Side-chain replacements in a minibinder for an actinomycete acyl carrier protein

The site on this acyl carrier protein from Actinomycetes posed a problem of mixed chemistry: its hydrophobic side chains lay among numerous aspartates and glutamates. A binder had to cover nonpolar surface while accommodating charged groups that are costly to strip of water.

Target sequence: MNQAVNQVVISDKVVAVIAGMFETSPDLLEWDMRLVDDLGLDSTSALELLMRIEDETGIEFDDDTLEQRHFETVGSLVGYTLDQLKG

Starting binder, 92 residues: SSERSERLLRKLLLSGGRRGDYKVMLKYLRIFRILLRMELRRARRRGEDSEERREELREIKEKLEEIAEEYEDPEIQEEIEEIIEEIDEYLQ

Backbone model:
């Protein structure tokens, strides 16, 4: 119960950060949307995105677990962020 | 563009270097190296090299050198050298 609500709050925050960074609406972001090909992510903006997500969620990302697959889609990044919540 | 490299510099300086706590900056440098490697490998694979990209990489390299000059932490300097090697390898 409380874990599921927390996951929804975190997911909403990640989506909102992505939307704000790419100057679009959270309602227009879909889970399978590709961060690089559809939204134009590059290495500098990806770092900024991670910093903003940490600031908004309080989750600390771990450079040992971060991989290329986590940046494939909106859903991949949300999933990675939720996985770090359990750590 | 100079905007991209300036944002990188500003974020790294704000992330943890002000008080001599380099742990956060080192984490973000390591993450940036992963992300940059992915970007550059993708660019090569897709044939998306351009003089604009090369100039952006030179600017990123210059900003990273500024950080290395400001911070005397060996791990920060080593990580920056690794990133510069990635850039230099691409620019060859």
């Amino acid at each position: 119960m409380n874990q599921a609500v927390n996951q929804v709050v975190i997911s909403d925050k990640v989506v909102a950060v992505i939307a704000g960074m790419f100057e679009t609406s959270p309602d227009l972001l879909e889970w399978d949307m590709r961060l690089v090909d559809d939204l134009g992510l590059d290495s500098t903006s990806a770092l900024e995105l991670l910093m903003r997500i940490e600031d908004e969620t309080g989750i600390e990302f771990d450079d040992d677990t971060l991989e290329q697959r986590h940046f494939e889609t909106v859903g991949s990044l949300v999933g990675y962020t939720l996985d770090q919540l359990k750590g | 563009s100079s905007e991209r490299s300036e944002r990188l510099l500003r974020k790294l300086l704000l992330s943890g270097g002000r008080r001599g706590d380099y742990k956060v900056m080192l984490k973000y440098l390591r993450i940036f190296r992963i992300l940059l490697r992915m970007e550059l490998r993708r660019a090569r694979r897709r044939g998306e090299d351009s003089e604009e990209r090369r100039e952006e990489l030179r600017e990123i390299k210059e900003k990273l050198e500024e950080i290395a000059e400001e911070y005397e932490d060996p791990e920060i300097q080593e990580e920056i050298e690794e990133i510069i090697e990635e850039i230099d390898e691409y620019l060859q």

All structures and binding effects described here were computed, not observed experimentally. Each variant was made from the best design so far, called the parent. Replaced residues always belong to the binder, and the residues they contact belong to the target. The starting binder met the site mainly through helix 2, with help from helix 1.

1. The first variant combined Tyr28→Glu, Arg30→Ser and Ile34→Leu in helix 2. Tyr28 had packed against target Leu47, Met51 and Glu54, hydrogen-bonding to the last. Arg30 had rested on Asp63, and Ile34 had grazed Asp63 and Leu66. Of the two designs, the parent was by far the better predicted binder. The variant found no reliable binding arrangement. A new carboxylate beside Glu54 was a plausible cause, though no replacement was tested separately.

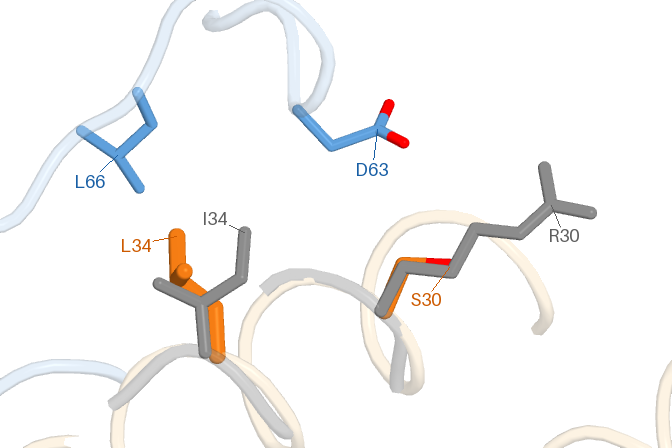
Ile34→Leu and Arg30→Ser overlaid on the parent's pose near target Asp63 and Leu66, with old side chains gray, new ones orange and target residues blue. In every panel, a dashed line is a polar contact in that particular model; only those that persist from model to model count as bonds in the text.

2. Leu8→Val shortened a helix 1 side chain that had only brushed target Thr44 and Leu47. Set against the parent, this variant was a stronger predicted binder, and it became the new parent. Val8 packed against Thr44, Leu47 and Glu48, suggesting that the compact side chain seated better. Binder Arg4 gained contact with Ser45 but lost its hydrogen bond to Ser43, and binder Lys11 left Glu48.

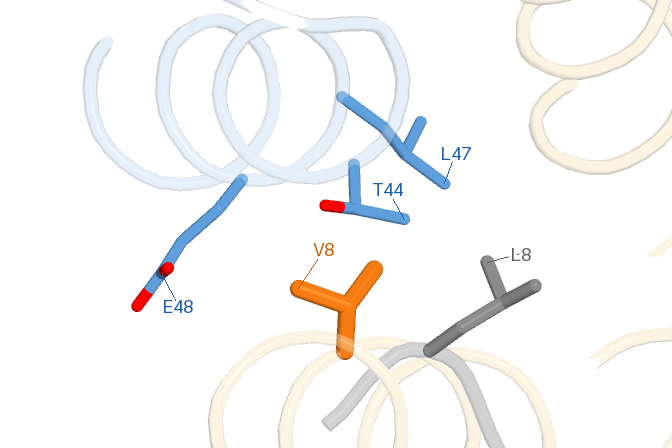
Leu8→Val beside target Thr44, Leu47 and Glu48.

3. Tyr28→Arg, Leu35→Ile and Met38→Ile came together. Tyr28 had lain against target Leu47, Met51 and Glu54, Leu35 against Ser43, Ala46, Leu47 and Phe71, and Met38 against Glu67 and Gln68. Carrying these replacements, the binder formed a much weaker predicted interaction than the parent did. Arg28 only skimmed Leu47 and Met51, Ile35 traded Leu47 for Asp42, and Ile38 traded Glu67 for Val36. Binder Val8 also lost Leu47, so poorer coverage of that leucine may have mattered.

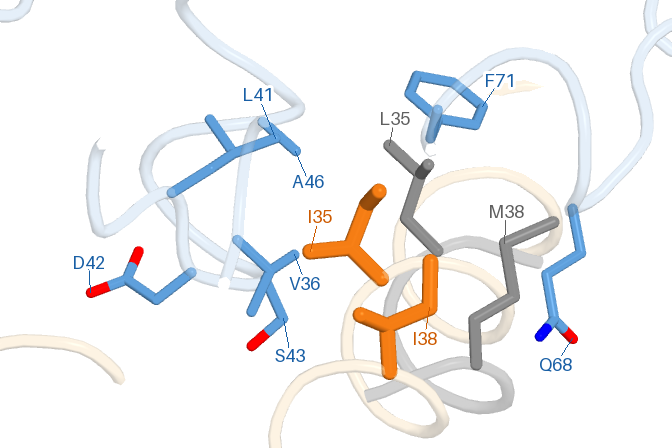
Leu35→Ile and Met38→Ile among target Val36, Ser43, Ala46, Gln68 and Phe71.

4. Arg30→Tyr replaced a helix 2 residue that had packed against target Asp63. Between parent and variant, the prediction favored the parent by a wide margin. Tyr30 still touched Asp63, and the only contact lost was between binder Ile34 and target Leu66. The contacts hardly explained so large a drop, although removing positive charge from an acidic neighborhood may have contributed.

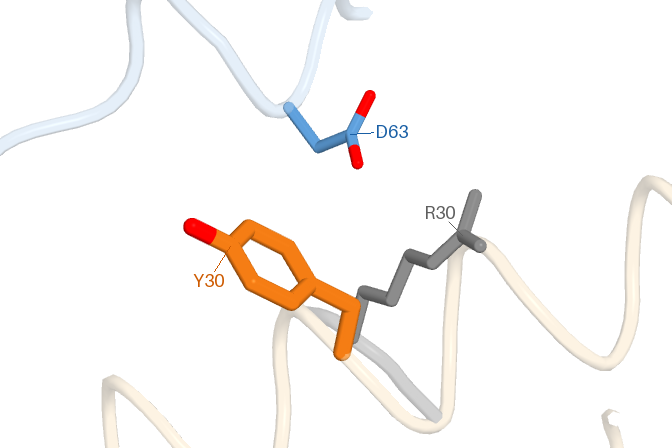
Arg30→Tyr beside target Asp63.

5. This variant carried Tyr28→Arg, Ile34→Arg and Glu39→Phe. Tyr28 had contacted target Leu47, Met51 and Glu54, Ile34 had packed on Leu66, and Glu39 had hydrogen-bonded to Ser43. Compared with the parent, it was a stronger predicted binder, and all three replacements were kept. Arg28 packed on Met51 and formed salt bridges with Glu54 and Asp55. Arg34 hydrogen-bonded to the backbone of Asp63 and Leu66, while Phe39 spread across Val36, Leu41, Asp42, Ser43, Ala46 and Phe71. Charge pairing and nonpolar burial could both have helped, in unknown shares.

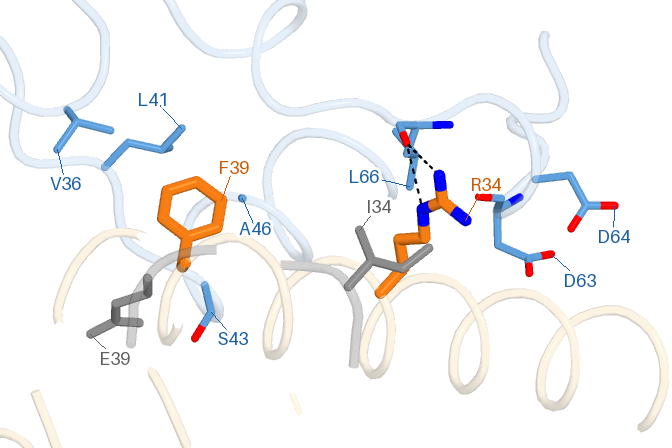
Glu39→Phe and Ile34→Arg with target Val36, Leu41, Ser43, Ala46, Asp63 and Leu66.

6. Arg30→Tyr, Leu35→Lys and Arg46→Ile altered helix 2. Arg30 had touched target Asp63, Leu35 had sat against Ala46, Leu47 and Phe71, and Arg46 had paired with Asp37. With these replacements, the modelled interaction was far weaker than the parent's, and no dependable complex emerged. Tyr30 had already been unfavorable alone, and lysine in a hydrophobic patch probably added a desolvation cost.

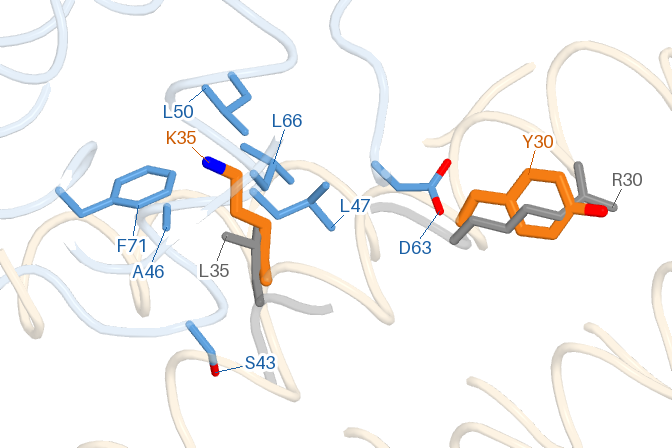
Leu35→Lys and Arg30→Tyr overlaid on the parent's pose near target Ala46, Leu47, Asp63 and Phe71.

7. Leu35→Arg changed only the residue lying against target Ala46, Leu47 and Phe71. Of the two, the parent was expected to bind much better. The variant could not be placed on the target with confidence. However acidic the wider surface, this patch offered no carboxylate partner, so a bulky, charged guanidinium group was probably too costly to bury.

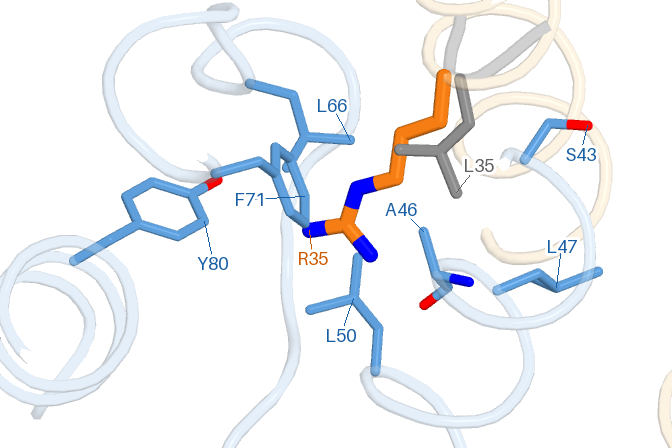
Leu35→Arg overlaid on the parent's pose near target Ala46, Leu47, Leu50 and Phe71.

8. Arg7→Lys, Phe32→Leu and Ile60→Leu involved three helices. Arg7 had paired with target Glu48 while lying near the like-charged Arg52, Phe32 had covered Ser43, Thr44 and Leu47, and Ile60 had grazed Thr44. Set against the parent, the variant was a roughly equivalent binder by prediction, so the parent stayed. Lys7 kept the salt bridge, and Leu60 still grazed Thr44. Leu32 retained only Leu47, perhaps offset by binder Ile31 reaching Leu47 and binder Leu35 reaching Ser43.

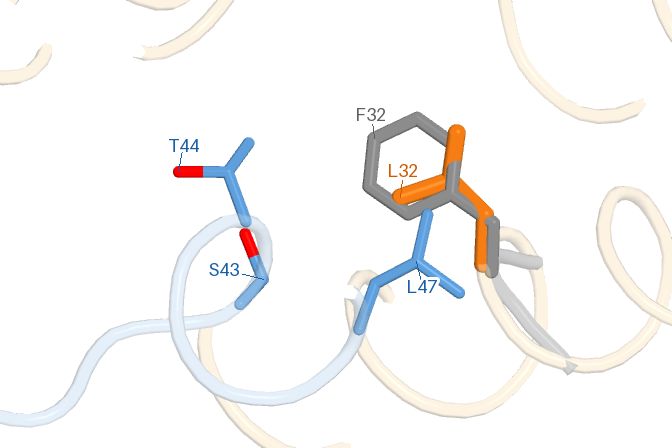
Phe32→Leu beside target Ser43, Thr44 and Leu47.

9. Val8→Leu, Arg28→Ser and Leu35→Tyr were combined. Val8 had packed on target Leu47 and Glu48, Arg28 had touched Met51 and paired with Glu54 and Asp55, and Leu35 had met Ala46, Leu47 and Phe71. The resulting interaction was computed to be far weaker than the parent's, with no credible bound arrangement. Undoing the Val8 gain, removing the salt bridges and crowding the hydrophobic patch were all possible causes.

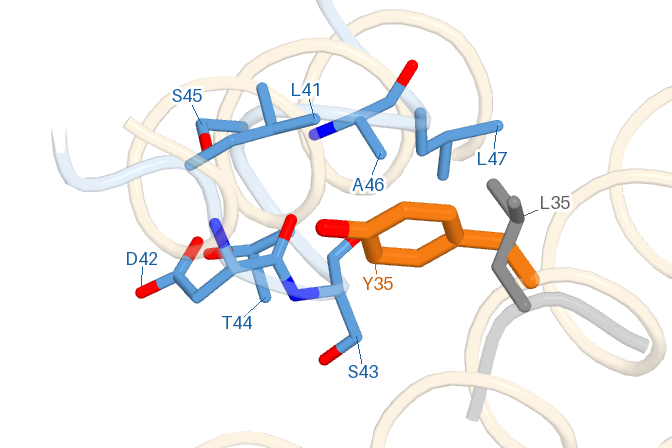
Leu35→Tyr overlaid on the parent's pose along target Leu41 to Leu47.

10. Arg28→Val replaced the helix 2 arginine that had covered target Met51 and bridged Glu54 and Asp55. The better predicted binder of the pair was the parent. Val28 touched only Leu47, and neighboring binder Ile31 moved onto Leu47 while losing Phe61 and Leu66. A short hydrocarbon apparently could not substitute for a long side chain that combined packing with charge pairing.

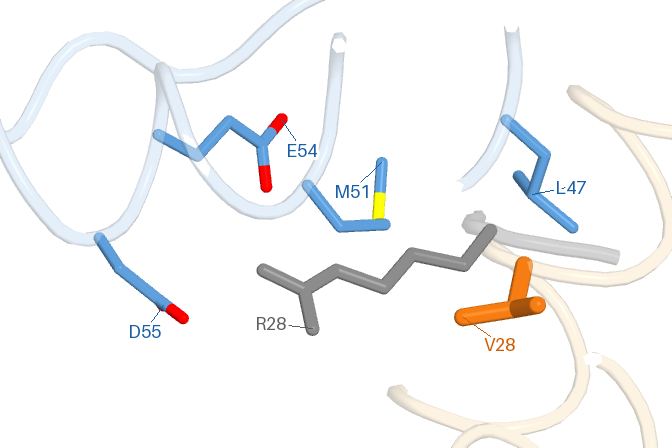
Arg28→Val near target Leu47, Met51, Glu54 and Asp55.

11. Lys27→Arg, Met38→Ile and Tyr71→Ile came next. Lys27 had paired with target Glu54, Met38 had touched Glu67, Gln68 and Phe71, and binder Tyr71, in a loop, had made no lasting contact. Relative to the parent, this variant was a stronger predicted binder, and it took over as parent. Arg27 kept the salt bridge, packed on Glu60 and hydrogen-bonded to the Phe61 backbone. Ile38 retained Glu67 and Gln68, Ile71 stayed clear of the target, and binder Leu35 gained Leu50. Arginine's extra hydrogen bonding was a plausible contributor, but was not isolated.

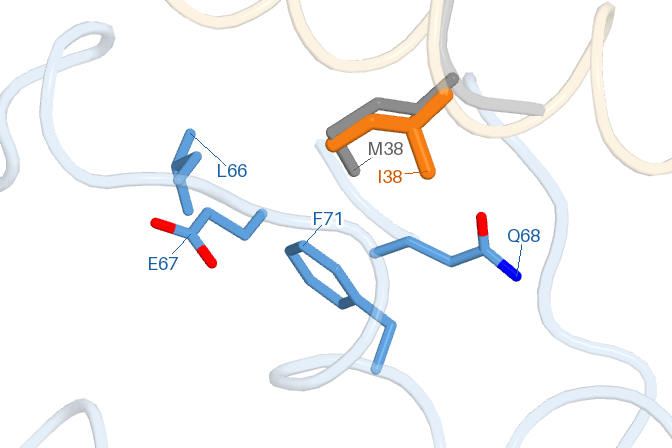
Met38→Ile near target Leu66, Glu67, Gln68 and Phe71.

12. Arg42→Ile replaced a helix 2 residue that had packed on target Val36 and paired with Asp37. Carrying it, the binder formed an interaction predicted to about match the parent's, and the parent was retained. Ile42 contacted Gln68 instead. The lost salt bridge may have been worth little, or the new packing may have compensated.

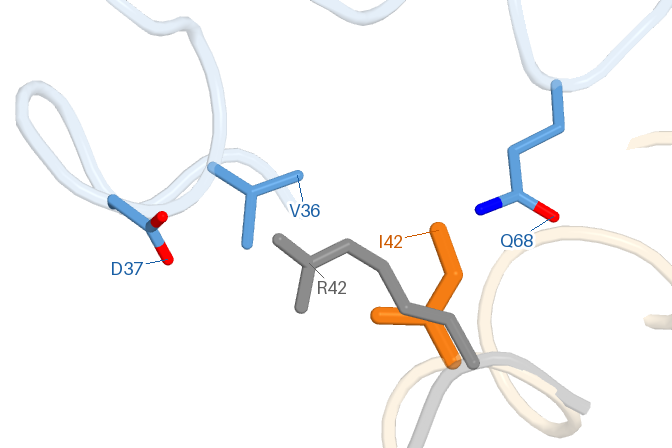
Arg42→Ile near target Val36, Asp37 and Gln68.

13. Val8→Thr exchanged a methyl for a hydroxyl where valine had packed against target Leu47 and Glu48. Of the two, the parent was the better modelled binder. Thr8 kept only Glu48, and binder Arg7 lost its salt bridge to that residue, although binder Leu12 and Ile31 picked up Leu47. Since threonine and valine are nearly the same shape, the added polarity was the likely problem.

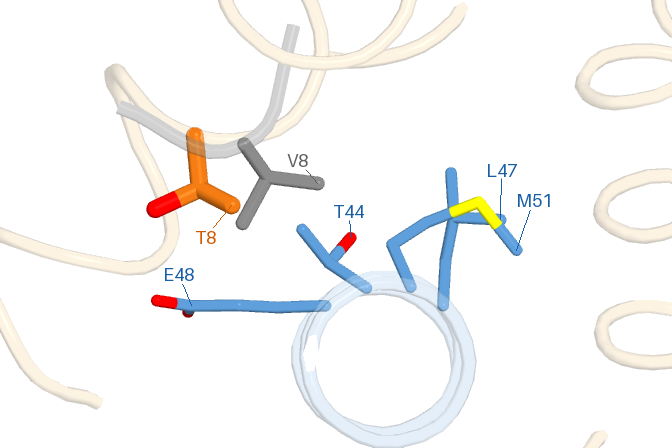
Val8→Thr near target Thr44, Leu47, Glu48 and Met51.

14. Val8→Glu, Phe39→Met and Arg46→Gln were made together. Val8 had touched target Leu47 and Glu48, Phe39 had spanned the patch from Val36 to Ala46 and Phe71, and Arg46 had paired with Asp37. Set against the parent, the variant was a weaker predicted binder. Glu8 put a negative charge near Glu48, Met39 lost Ala46 and Phe71, and Gln46 merely brushed Asp37. Repulsion and reduced nonpolar coverage were both reasonable explanations.

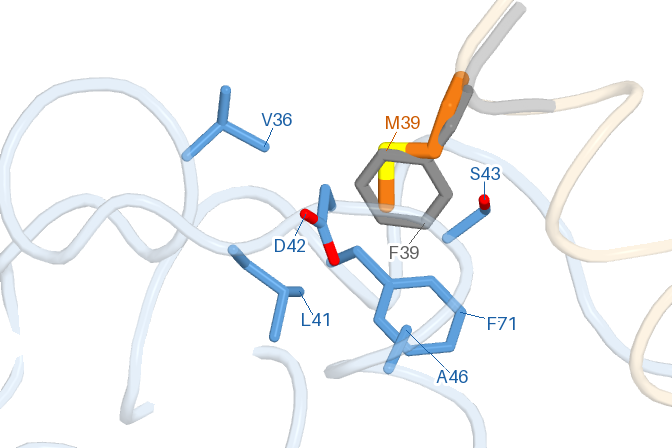
Phe39→Met among target Val36, Leu41, Asp42, Ser43, Ala46 and Phe71.

15. Arg46→Lys kept the charge of a helix 2 residue that had formed a salt bridge with target Asp37. The computed interaction was about as strong as the parent's, so the replacement was not adopted. Lys46 made no persistent target contact. The bridge therefore seemed to add little, as is common when water competes for an ion pair.

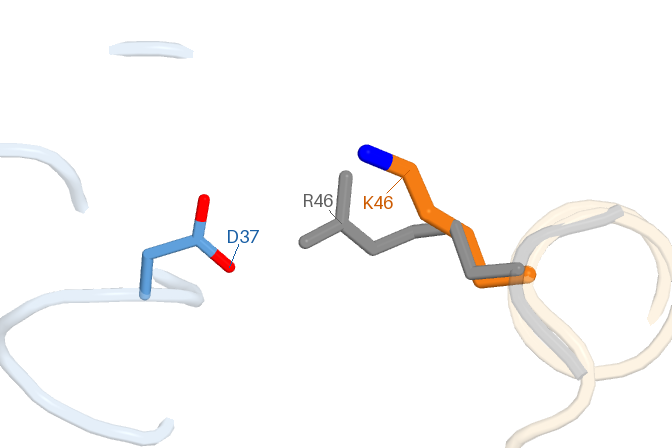
Arg46→Lys near target Asp37.

16. This variant combined Arg28→Gln, Phe32→Met and Ile60→Val. Arg28 had engaged target Met51, Glu54 and Asp55, Phe32 had covered Ser43, Thr44 and Leu47, and Ile60 had packed on Thr44. Between the two designs, the parent was expected to bind better. Gln28 kept Met51 but offered only a neutral hydrogen bond to Glu54. Met32 held just Leu47, and Val60 lost steady contact. Since similar losses at position 32 had been tolerated in variant 8, the missing salt bridges were the likelier cause.

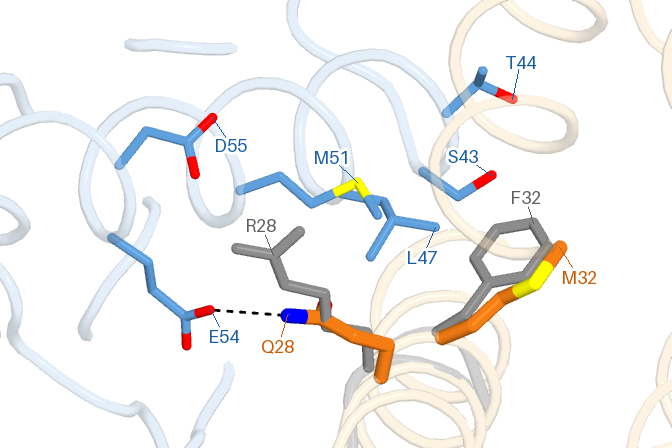
Arg28→Gln and Phe32→Met near target Ser43, Thr44, Leu47, Met51, Glu54 and Asp55.

17. Ile60→Val, on its own, trimmed the helix 3 residue that had packed against target Thr44. Compared with the parent, the variant was an essentially equivalent predicted binder, and the parent remained. Val60 only grazed Thr44. That contact appeared dispensable, which pointed to the other two replacements as the source of the decline in variant 16.

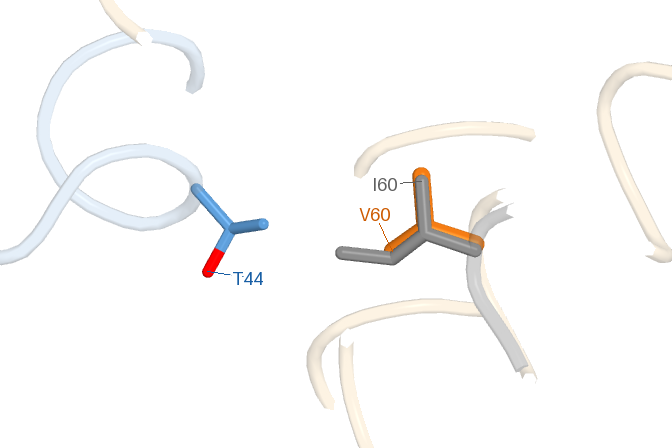
Ile60→Val beside target Thr44.

18. Arg27→Leu, Arg28→Thr and Arg34→Phe replaced three helix 2 arginines. Arg27 had engaged target Glu54, Glu60 and the Phe61 backbone, Arg28 had met Met51, Glu54 and Asp55, and Arg34 had packed on Leu66 and bonded to its backbone. With these changes, the predicted interaction was far weaker than the parent's, and no trustworthy placement was found. Losing three positive charges and their hydrogen bonds probably left this acidic flank without enough partners.

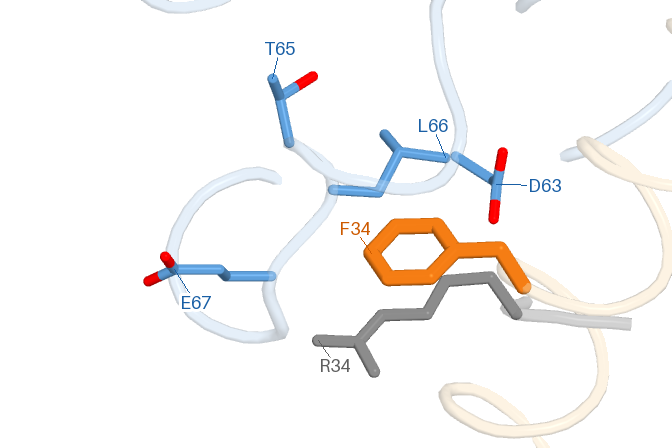
Arg34→Phe overlaid on the parent's pose near target Asp63, Thr65, Leu66 and Glu67.

19. Arg4→Leu changed a residue near the start of helix 1 that had packed on target Ser45. Of the two designs, neither was clearly the better predicted binder, so the parent was kept. Leu4 lightly touched Thr44, Ser45 and Glu48, and binder Arg27 gained a salt bridge to Glu60. Position 4 seemed to contribute little in this parent.

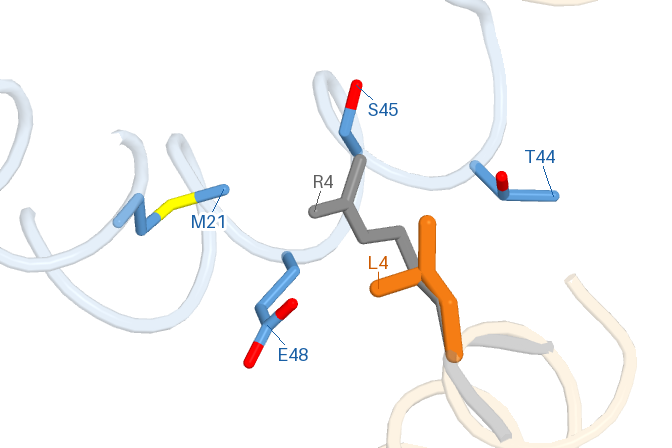
Arg4→Leu near target Met21, Thr44, Ser45 and Glu48.

The best design overall was variant 11, which carried Leu8→Val, Lys27→Arg, Tyr28→Arg, Ile34→Arg, Met38→Ile, Glu39→Phe and Tyr71→Ile. Its interface was modelled with confidence, and it was predicted to bind far better than the starting design.

Final sequence: SSERSERVLRKLLLSGGRRGDYKVMLRRLRIFRRLLRIFLRRARRRGEDSEERREELREIKEKLEEIAEEIEDPEIQEEIEEIIEEIDEYLQ

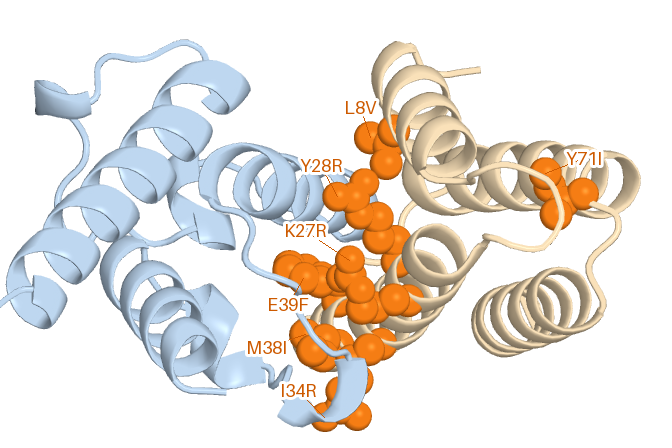
The whole final complex, with the target pale blue, the binder pale orange and side chains that differ from the start shown as orange spheres.

The predictions favored a nonpolar center flanked by positive charge. At the center, binder Leu35 covered target Ala46, Leu47, Leu50 and Phe71, and every variant that replaced it fared far worse, although only arginine was tested alone. Position 8 did best with small, nonpolar valine against Leu47 and Glu48. Binder Ile31 and Phe32 extended the packing, and Phe39 supplied a broad aromatic surface between Val36 and Phe71, though its own contribution was never isolated.

On the acidic flank, the predictions favored arginine at binder position 28, facing target Glu54 and Asp55, and at position 30, beside Asp63. Arginines at 27 and 34 added hydrogen bonds to the target's loop backbone, but were only changed in combination. Binder positions 4, 42, 46 and 60 tolerated single replacements, so not every salt bridge or contact appeared to matter. The changes to avoid, by these predictions, were charge at position 35, polarity at position 8, acidic residues facing the target's carboxylates, and removal of the arginines at 28 and 30.